The binder covered a largely helical surface of the Clostridiaceae esterase TesA, where small and hydrophobic side chains lay among charged ones and an adjoining loop presented an arginine. All structures and binding outcomes described here were computed rather than measured.

Target sequence: MKIVCVGDSLTYGYGVLGAECWVELVKNKLNIPIINKGVNGDTTAGMLSRSYIDVIKNNPTHVIIMGGTNDFIANRSLNMVRDNITELVKESLIYNISPIIGIEMPIDKILAERKWSADSDYDRINSLIEDYKEWILKFSADNNISCIDFHSCFKENLKIKTGKELYIDGLHPTAFGHQLMAECVYDILKP

Starting minibinder sequence: MTREELEDLYREAMESGDIESLLEFLRTVVQEQQDENPGSEEVDRLARAYWRFSRFYYEHMDNGDNSEENREKLRELFEEFLDILEKLN

The predicted pose of the binder on its target:
């Protein structure tokens, strides 16, 4: 098994040490080759533009595709994001790579307004993330592909933990948040 | 880089057969635009134009199929990328 993770800052591991990133945690726990192709600030169009070099040329057995929150922050429509993710999935299947779609966690509005940007409509962005989650669940089921539900993972933990325990700035996970993400990925990938 | 310089790089790549070096360079151009203008709709359009260009090469021409029809289509996709790039500058 060889995995490529293509995504944005949530995959890159912005704000934590390399050893604390969920990608590295999963790589070490499963003792398998995993290549991190997260790029800070990337949109799904950006991911699509580099997918051949970052994913196909590395000849992985699996690709974990996670992106879309930056698109919504930049006021892109859900349709545009869905189209780009669909093309990433199609490309993977053509080259006999098993796609796995990551469902992004919600933004913590209060932290994001204070520590990231006061200028974004986080209620609207979170509503789009919810609609996108529903689409990913249906799309994955319809196409018999796997998904990793980081959204539900974070929502459940927020019932007993504070936003500051999971998020640095309302968008990017803490080291603890990355541990939770790694457990979600491990649960999907373990035999 | 000017449009003329990019056109020269394209012609050199087509003459040498080293399209992959051109693709790597254009990817850096897209990345620079993304870094300078994060979340820009025009940069997203550039990224998708690059993707259409690179996909066509890998699907139809990386196997050595240099038919006139394929060369014409590849050129068309390259021109679309350049048109968007000029609009950003």
């Amino acid at each position: 098994m060889k995995i490529v993770c293509v995504g944005d800052s949530l995959t890159y591991g912005y704000g934590v040490l390399g050893a604390e990133c969920w990608v590295e945690l999963v790589k070490n726990k499963l003792n398998i080759p995993i290549i991190n192709k997260g790029v800070n600030g990337d949109t799904t169009a950006g991911m699509l533009s580099r997918s051949y070099i970052d994913v196909i040329k590395n000849n992985p057995t699996h690709v974990i595709i996670m992106g879309g929150t930056n698109d919504f922050i930049a006021n892109r429509s859900l349709n545009m994001v869905r189209d780009n993710i669909t093309e990433l999935v199609k490309e993977s299947l053509i080259y006999n790579i098993s796609p796995i779609i990551g469902i992004e966690m919600p933004i913590d509005k209060i932290l994001a307004e204070r520590k990231w940007s006061a200028d974004s409509d986080y209620d609207r962005i979170n509503s789009l993330i919810e609609d996108y989650k529903e689409w990913i669940l249906k799309f994955s089921a319809d196409n018999n592909i796997s998904c990793i539900d980081f959204h539900s993972c974070f929502k459940e933990n927020l019932k007993i933990k504070t936003g500051k325990e999971l998020y640095i700035d309302g968008l990017h996970p803490t080291a603890f948040g990355h541990q939770l993400m790694a457990e979600c990925v491990y649960d999907i990938l373990k035999p | 880089m000017t449009r003329e310089e990019l056109e020269d790089l394209y012609r050199e790549a087509m003459e040498s057969g080293d399209i992959e070096s051109l693709l790597e360079f254009l990817r850096t151009v897209v990345q620079e635009q993304q870094d300078e203008n994060p979340g820009s709709e025009e940069v997203d359009r550039l990224a998708r134009a690059y993707w259409r260009f690179s996909r066509f090469y890998y699907e139809h021409m990386d196997n050595g199929d240099n038919s006139e029809e394929n060369r014409e289509k590849l050129r068309e996709l390259f021109e679309e990328f350049l048109d968007i790039l000029e609009k950003l500058n």

The first candidate carried I84A, in the binder's fourth helix, where Ile84 had no persistent contact with the target. The variant was predicted to bind more strongly, and it became the incumbent, the design on which further mutations were made. Ala84 made no lasting contact either, so the interface did not explain the gain.

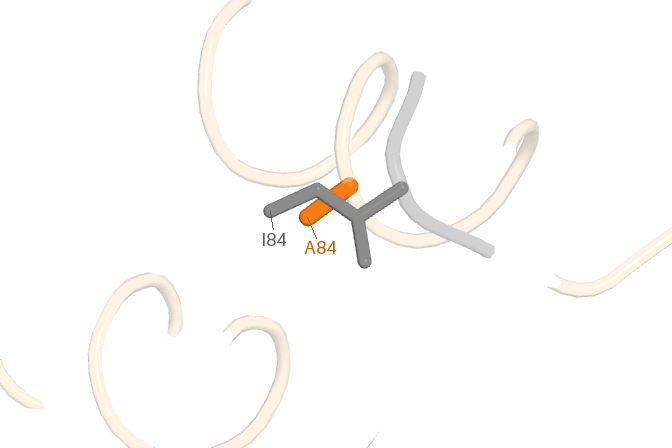
I84A, with the old side chain gray and the new one orange; target residues, blue in other close-ups, are too distant to be drawn. Each close-up shows one of several predicted models, with close polar atoms joined by dashes; only those that persist from model to model count as bonds in the text.

W51A removed a third-helix tryptophan that lay against the target's Leu48 and Glu87. Following this mutation, predicted binding was reduced, and Trp51 was retained. Ala51 reached only the target's Leu48, and a backbone hydrogen bond gained between the binder's Ser40 and the target's Arg76 apparently could not compensate for the missing ring.

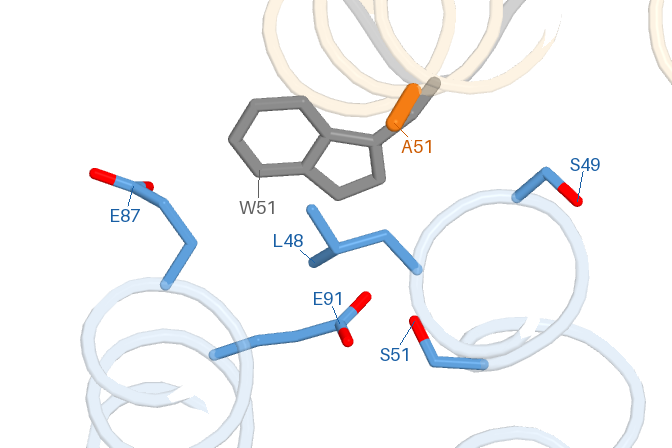
W51A with target residues Leu48, Ser49, Glu87 and Glu91.

R48L replaced a third-helix arginine that hydrogen-bonded to the target's Asn84. With this change the binder was predicted to hold the target more tightly, and it became the incumbent. The leucine rested on the target's Ala45, suggesting that nonpolar packing served better here than a hydrogen bond from a long, flexible side chain.

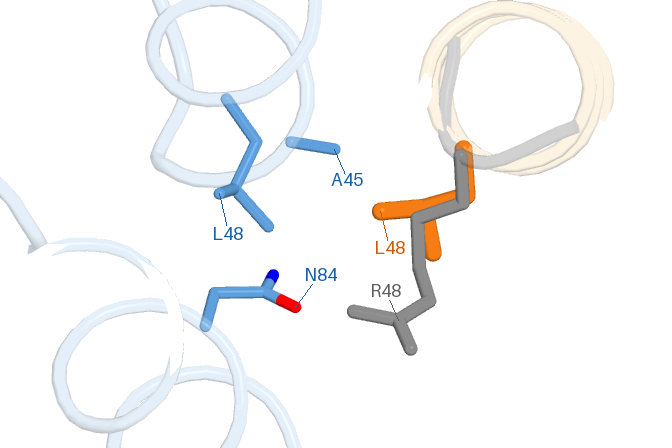
R48L with target residues Ala45, Leu48 and Asn84.

A47T enlarged the neighbouring binder alanine, which also sat against the target's Ala45. The variant was expected to bind far less strongly and was discarded. It could not be placed reliably on the target, plausibly because a branched threonine did not fit where a methyl group had.

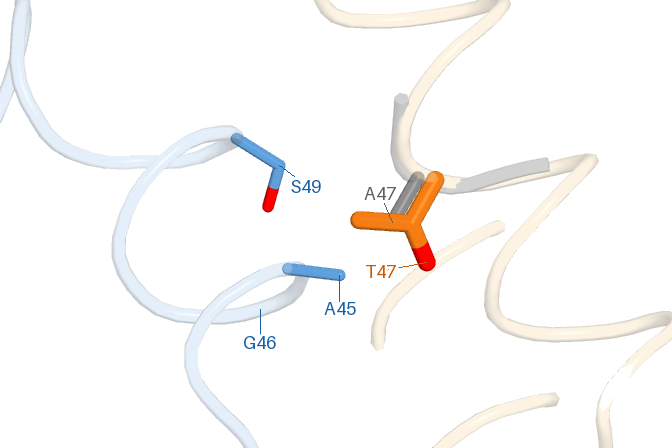
A47T with target residues Ala45, Gly46 and Ser49.

E41T altered a glutamate at the start of the third helix that lay along the target's Arg76. Modelled binding was reduced, so Glu41 stayed. Threonine only grazed the arginine and was presumably too short to pack along it.

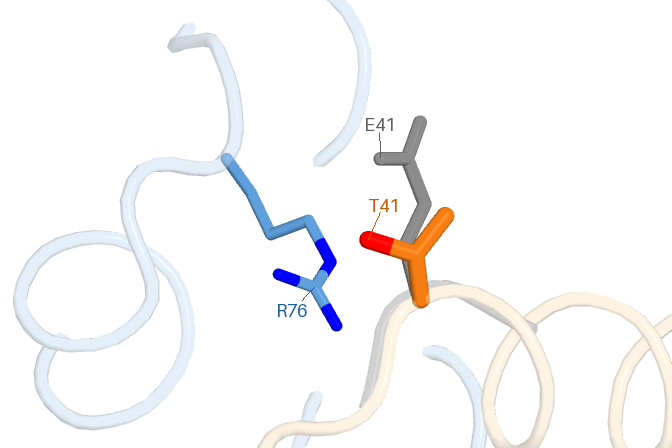
E41T with the target's Arg76.

The next candidate combined D44I, Y58E and D62L. In the third helix, Asp44 hydrogen-bonded to the target's Thr43, packed against Thr43 and Ala45, and formed a salt bridge with Arg76, though it lay near the target's like-charged Asp71. Further along the binder, Tyr58 rested on the target's Tyr52, which the loop residue Asp62 only brushed. This binder was predicted to hold the target much more loosely and was dropped. No dependable bound arrangement emerged, and the loss could not be assigned to any one mutation.

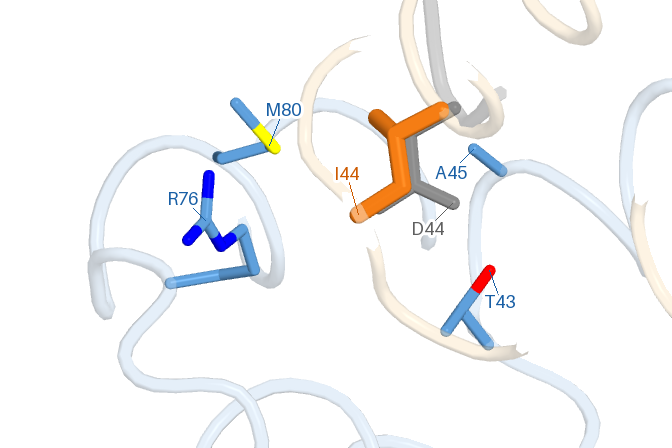
D44I with target residues Thr43, Ala45, Arg76 and Met80.

D44N changed only the aspartate that engaged the target's Thr43, Ala45 and Arg76. The variant was predicted to bind far less strongly and was rejected. Its position on the target was uncertain. Because asparagine keeps roughly the same shape without the charge, the salt bridge seemed to outweigh any repulsion from the target's Asp71.

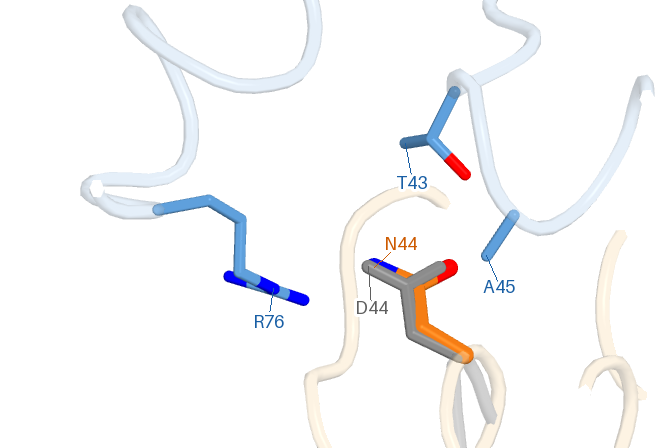
D44N laid onto the earlier design's pose, with target residues Thr43, Ala45 and Arg76.

D44S placed a small hydroxyl side chain at the same site beside the target's Thr43 and Arg76. Following this mutation, computed binding was greatly reduced, and Asp44 remained. Again no reliable complex resulted, suggesting that the ability to hydrogen-bond could not substitute for the carboxylate.

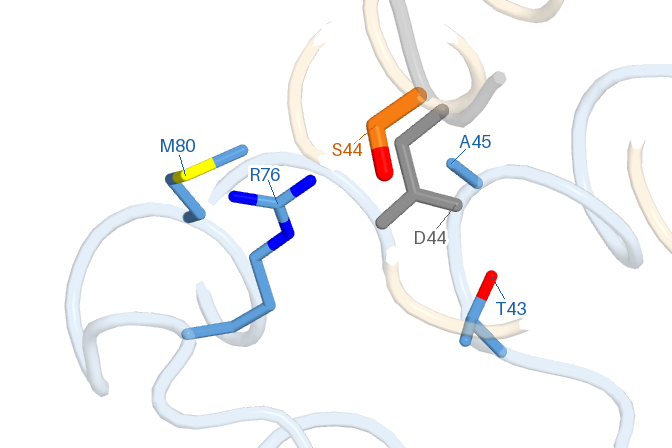
D44S with target residues Thr43, Ala45, Arg76 and Met80.

W51V put valine in place of the tryptophan that covered the target's Leu48 and Glu87. The binder was predicted to attach much more loosely and was set aside. It had no well-defined placement. Like alanine, valine probably lacked the ring's reach, and its poorer suitability for helices may explain the larger loss.

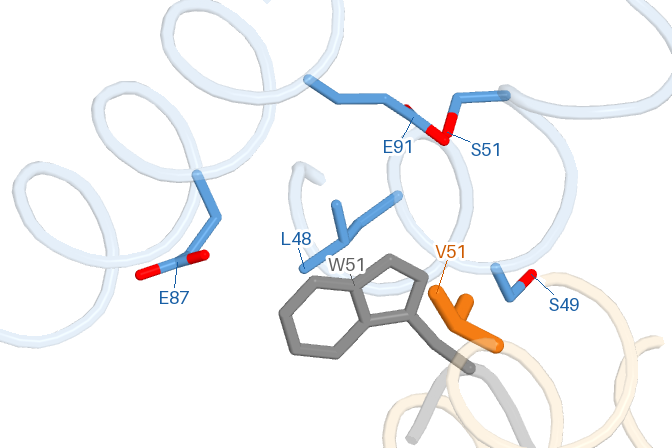
W51V with target residues Leu48, Ser49, Glu87 and Glu91.

E20A shortened a second-helix glutamate that, in the incumbent, only skimmed the target's Lys57. The variant was expected to bind about as strongly and was not adopted. Ala20 had no lasting contact, but there had apparently been little to lose.

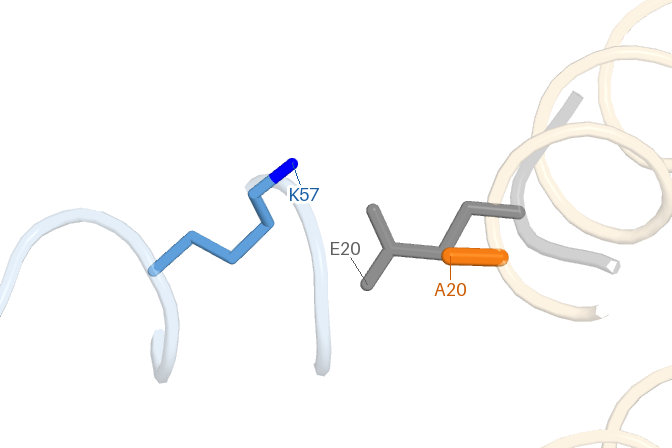
E20A with the target's Lys57.

F53A removed a third-helix phenylalanine that made no sustained contact with the target. Predicted binding was enhanced, and this candidate became the incumbent. Ala53 also stayed out of the interface, but the binder's Glu20 and Glu24 gained salt bridges to the target's Lys57. Removing the ring may have let the second helix settle differently.

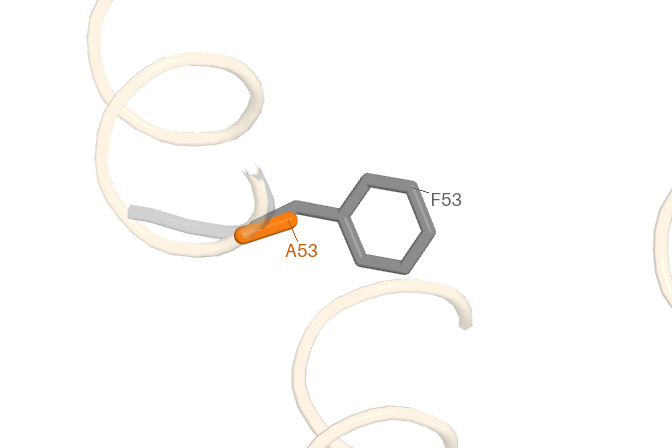
F53A, with no target residue near enough to be drawn.

S40W changed a binder loop serine that made a backbone hydrogen bond with the target's Arg76. This binder was expected to hold the target more loosely, and Ser40 was kept. The backbone bond survived and the binder's Arg27 gained a hydrogen bond to the target's Ser49, so the contacts did not account for the decline.

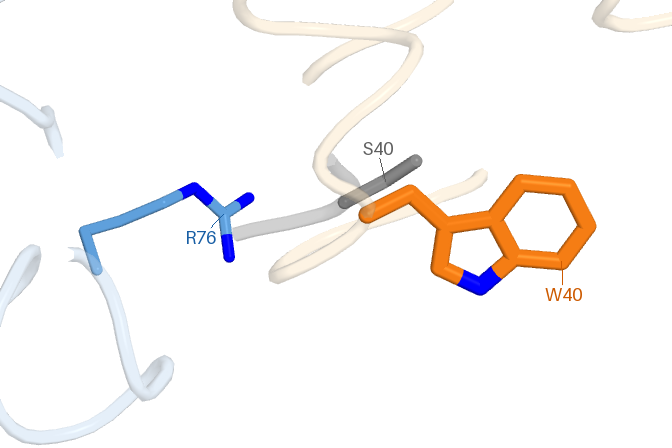
S40W with the target's Arg76.

E20D trimmed one methylene from the glutamate now paired with the target's Lys57. The variant was predicted to bind more strongly and was carried forward. Asp20 preserved the salt bridge, leaving no clear explanation in the contacts, although a shorter side chain may lose less freedom on pairing.

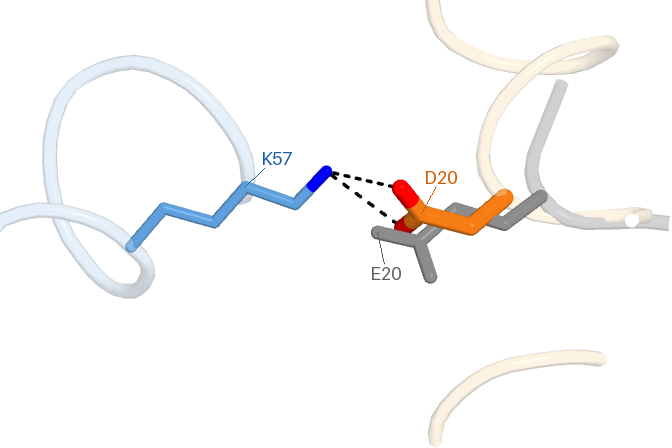
E20D with the target's Lys57.

R27I, Y50L and L77K were introduced together, in the second, third and fourth helices respectively. The binder's Arg27 lay against the target's Ile53 and like-charged Arg50, its Tyr50 met the target's Ser49, and its Leu77 had no regular partner on the target. The resulting binder was predicted to grip more tightly and became the incumbent. Ile27 and Leu50 kept their predecessors' packing partners, while Lys77 remained uninvolved. Elsewhere, the binder's Leu23 came to rest on the target's Ile53, Trp51 gained a hydrogen bond to the target's Glu91, and Asp44 lost its packing against the target's Thr43. Relief of the repulsion between the arginines was a plausible cause, but none of these mutations was tested alone.

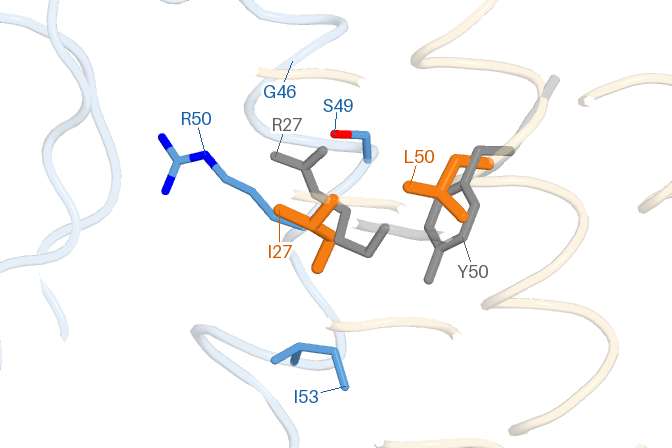
R27I and Y50L with target residues Gly46, Ser49, Arg50 and Ile53.

E59Q neutralised a third-helix glutamate in marginal contact with the target's Tyr95. The variant was predicted to bind about as strongly, and the incumbent stood. Gln59 hydrogen-bonded to the target's Tyr52, perhaps merely replacing an equivalent bond to water.

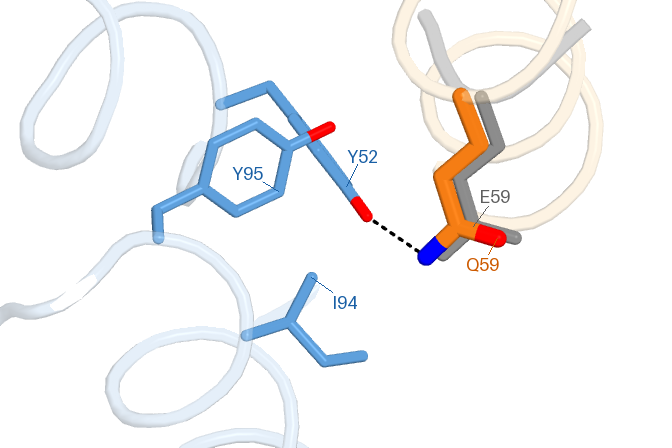
E59Q with target residues Tyr52, Ile94 and Tyr95.

E41Q removed the charge from the glutamate lying along the target's Arg76. Following this mutation, predicted binding was essentially unaltered, and Glu41 was retained. Glutamine maintained the packing that threonine had largely lost, which implied that length mattered more than charge here.

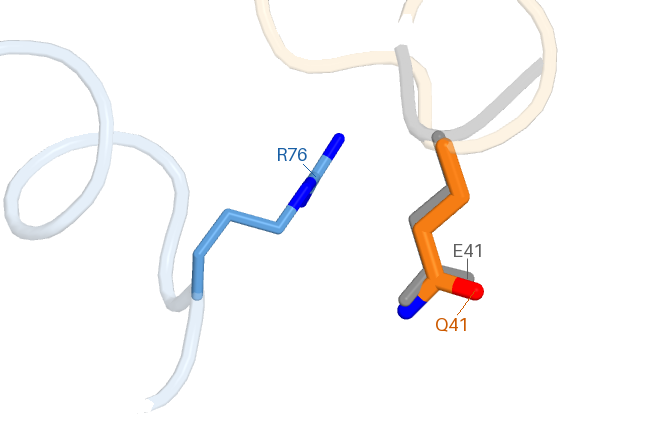
E41Q with the target's Arg76.

I27M replaced the isoleucine seated on the target's Arg50 and Ile53. With methionine the binder was predicted to hold more loosely, so Ile27 stayed. Met27 touched the same residues, but the binder's Leu23 lost its contact with the target's Ile53. The more rigid isoleucine may have supported the surrounding packing better.

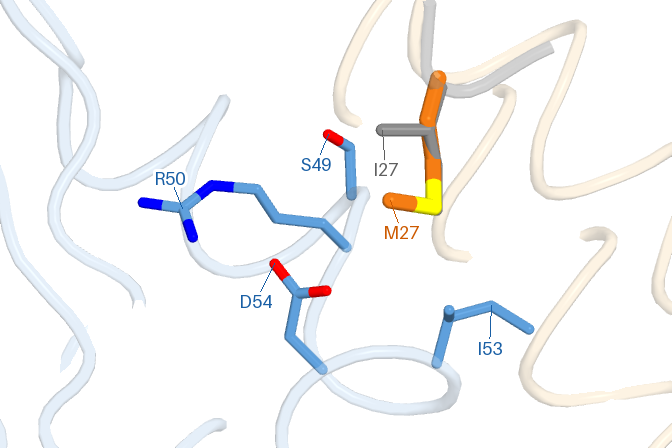
I27M with target residues Ser49, Arg50, Ile53 and Asp54.

The best design overall combined E20D, R27I, R48L, Y50L, F53A, L77K and I84A. It was predicted to bind far more strongly than the starting minibinder, through a confidently modelled interface.

Final sequence: MTREELEDLYREAMESGDIDSLLEFLITVVQEQQDENPGSEEVDRLALALWRASRFYYEHMDNGDNSEENREKLREKFEEFLDALEKLN

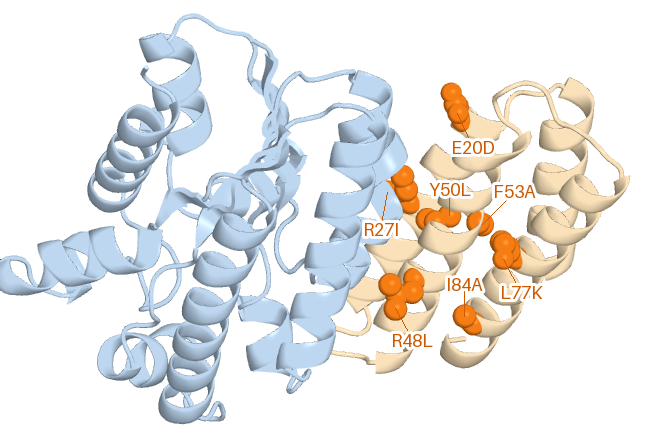
The final complex, with the target pale blue, the binder pale orange and the side chains that differ from the start shown as orange spheres.

Taken together, the predictions favored a binder anchored by its third helix. They called for aspartate at position 44, facing the target's Thr43 and Arg76; a small alanine at 47 and a nonpolar leucine at 48, against the target's Ala45; and tryptophan at 51, spanning the target's Leu48, Glu87 and Glu91. Position 41 accepted glutamate or glutamine, both long enough to lie along the target's Arg76. On the second helix, they favored aspartate at 20, opposite the target's Lys57, and isoleucine at 27, packing with the binder's Leu23 around the target's Ile53. Alanine was also preferred at binder positions 53 and 84, outside the interface. The changes they most disfavored were neutralising Asp44, enlarging Ala47 to threonine and replacing Trp51 with valine, with lesser penalties for alanine at 51, threonine at 41, tryptophan at 40 and methionine at 27.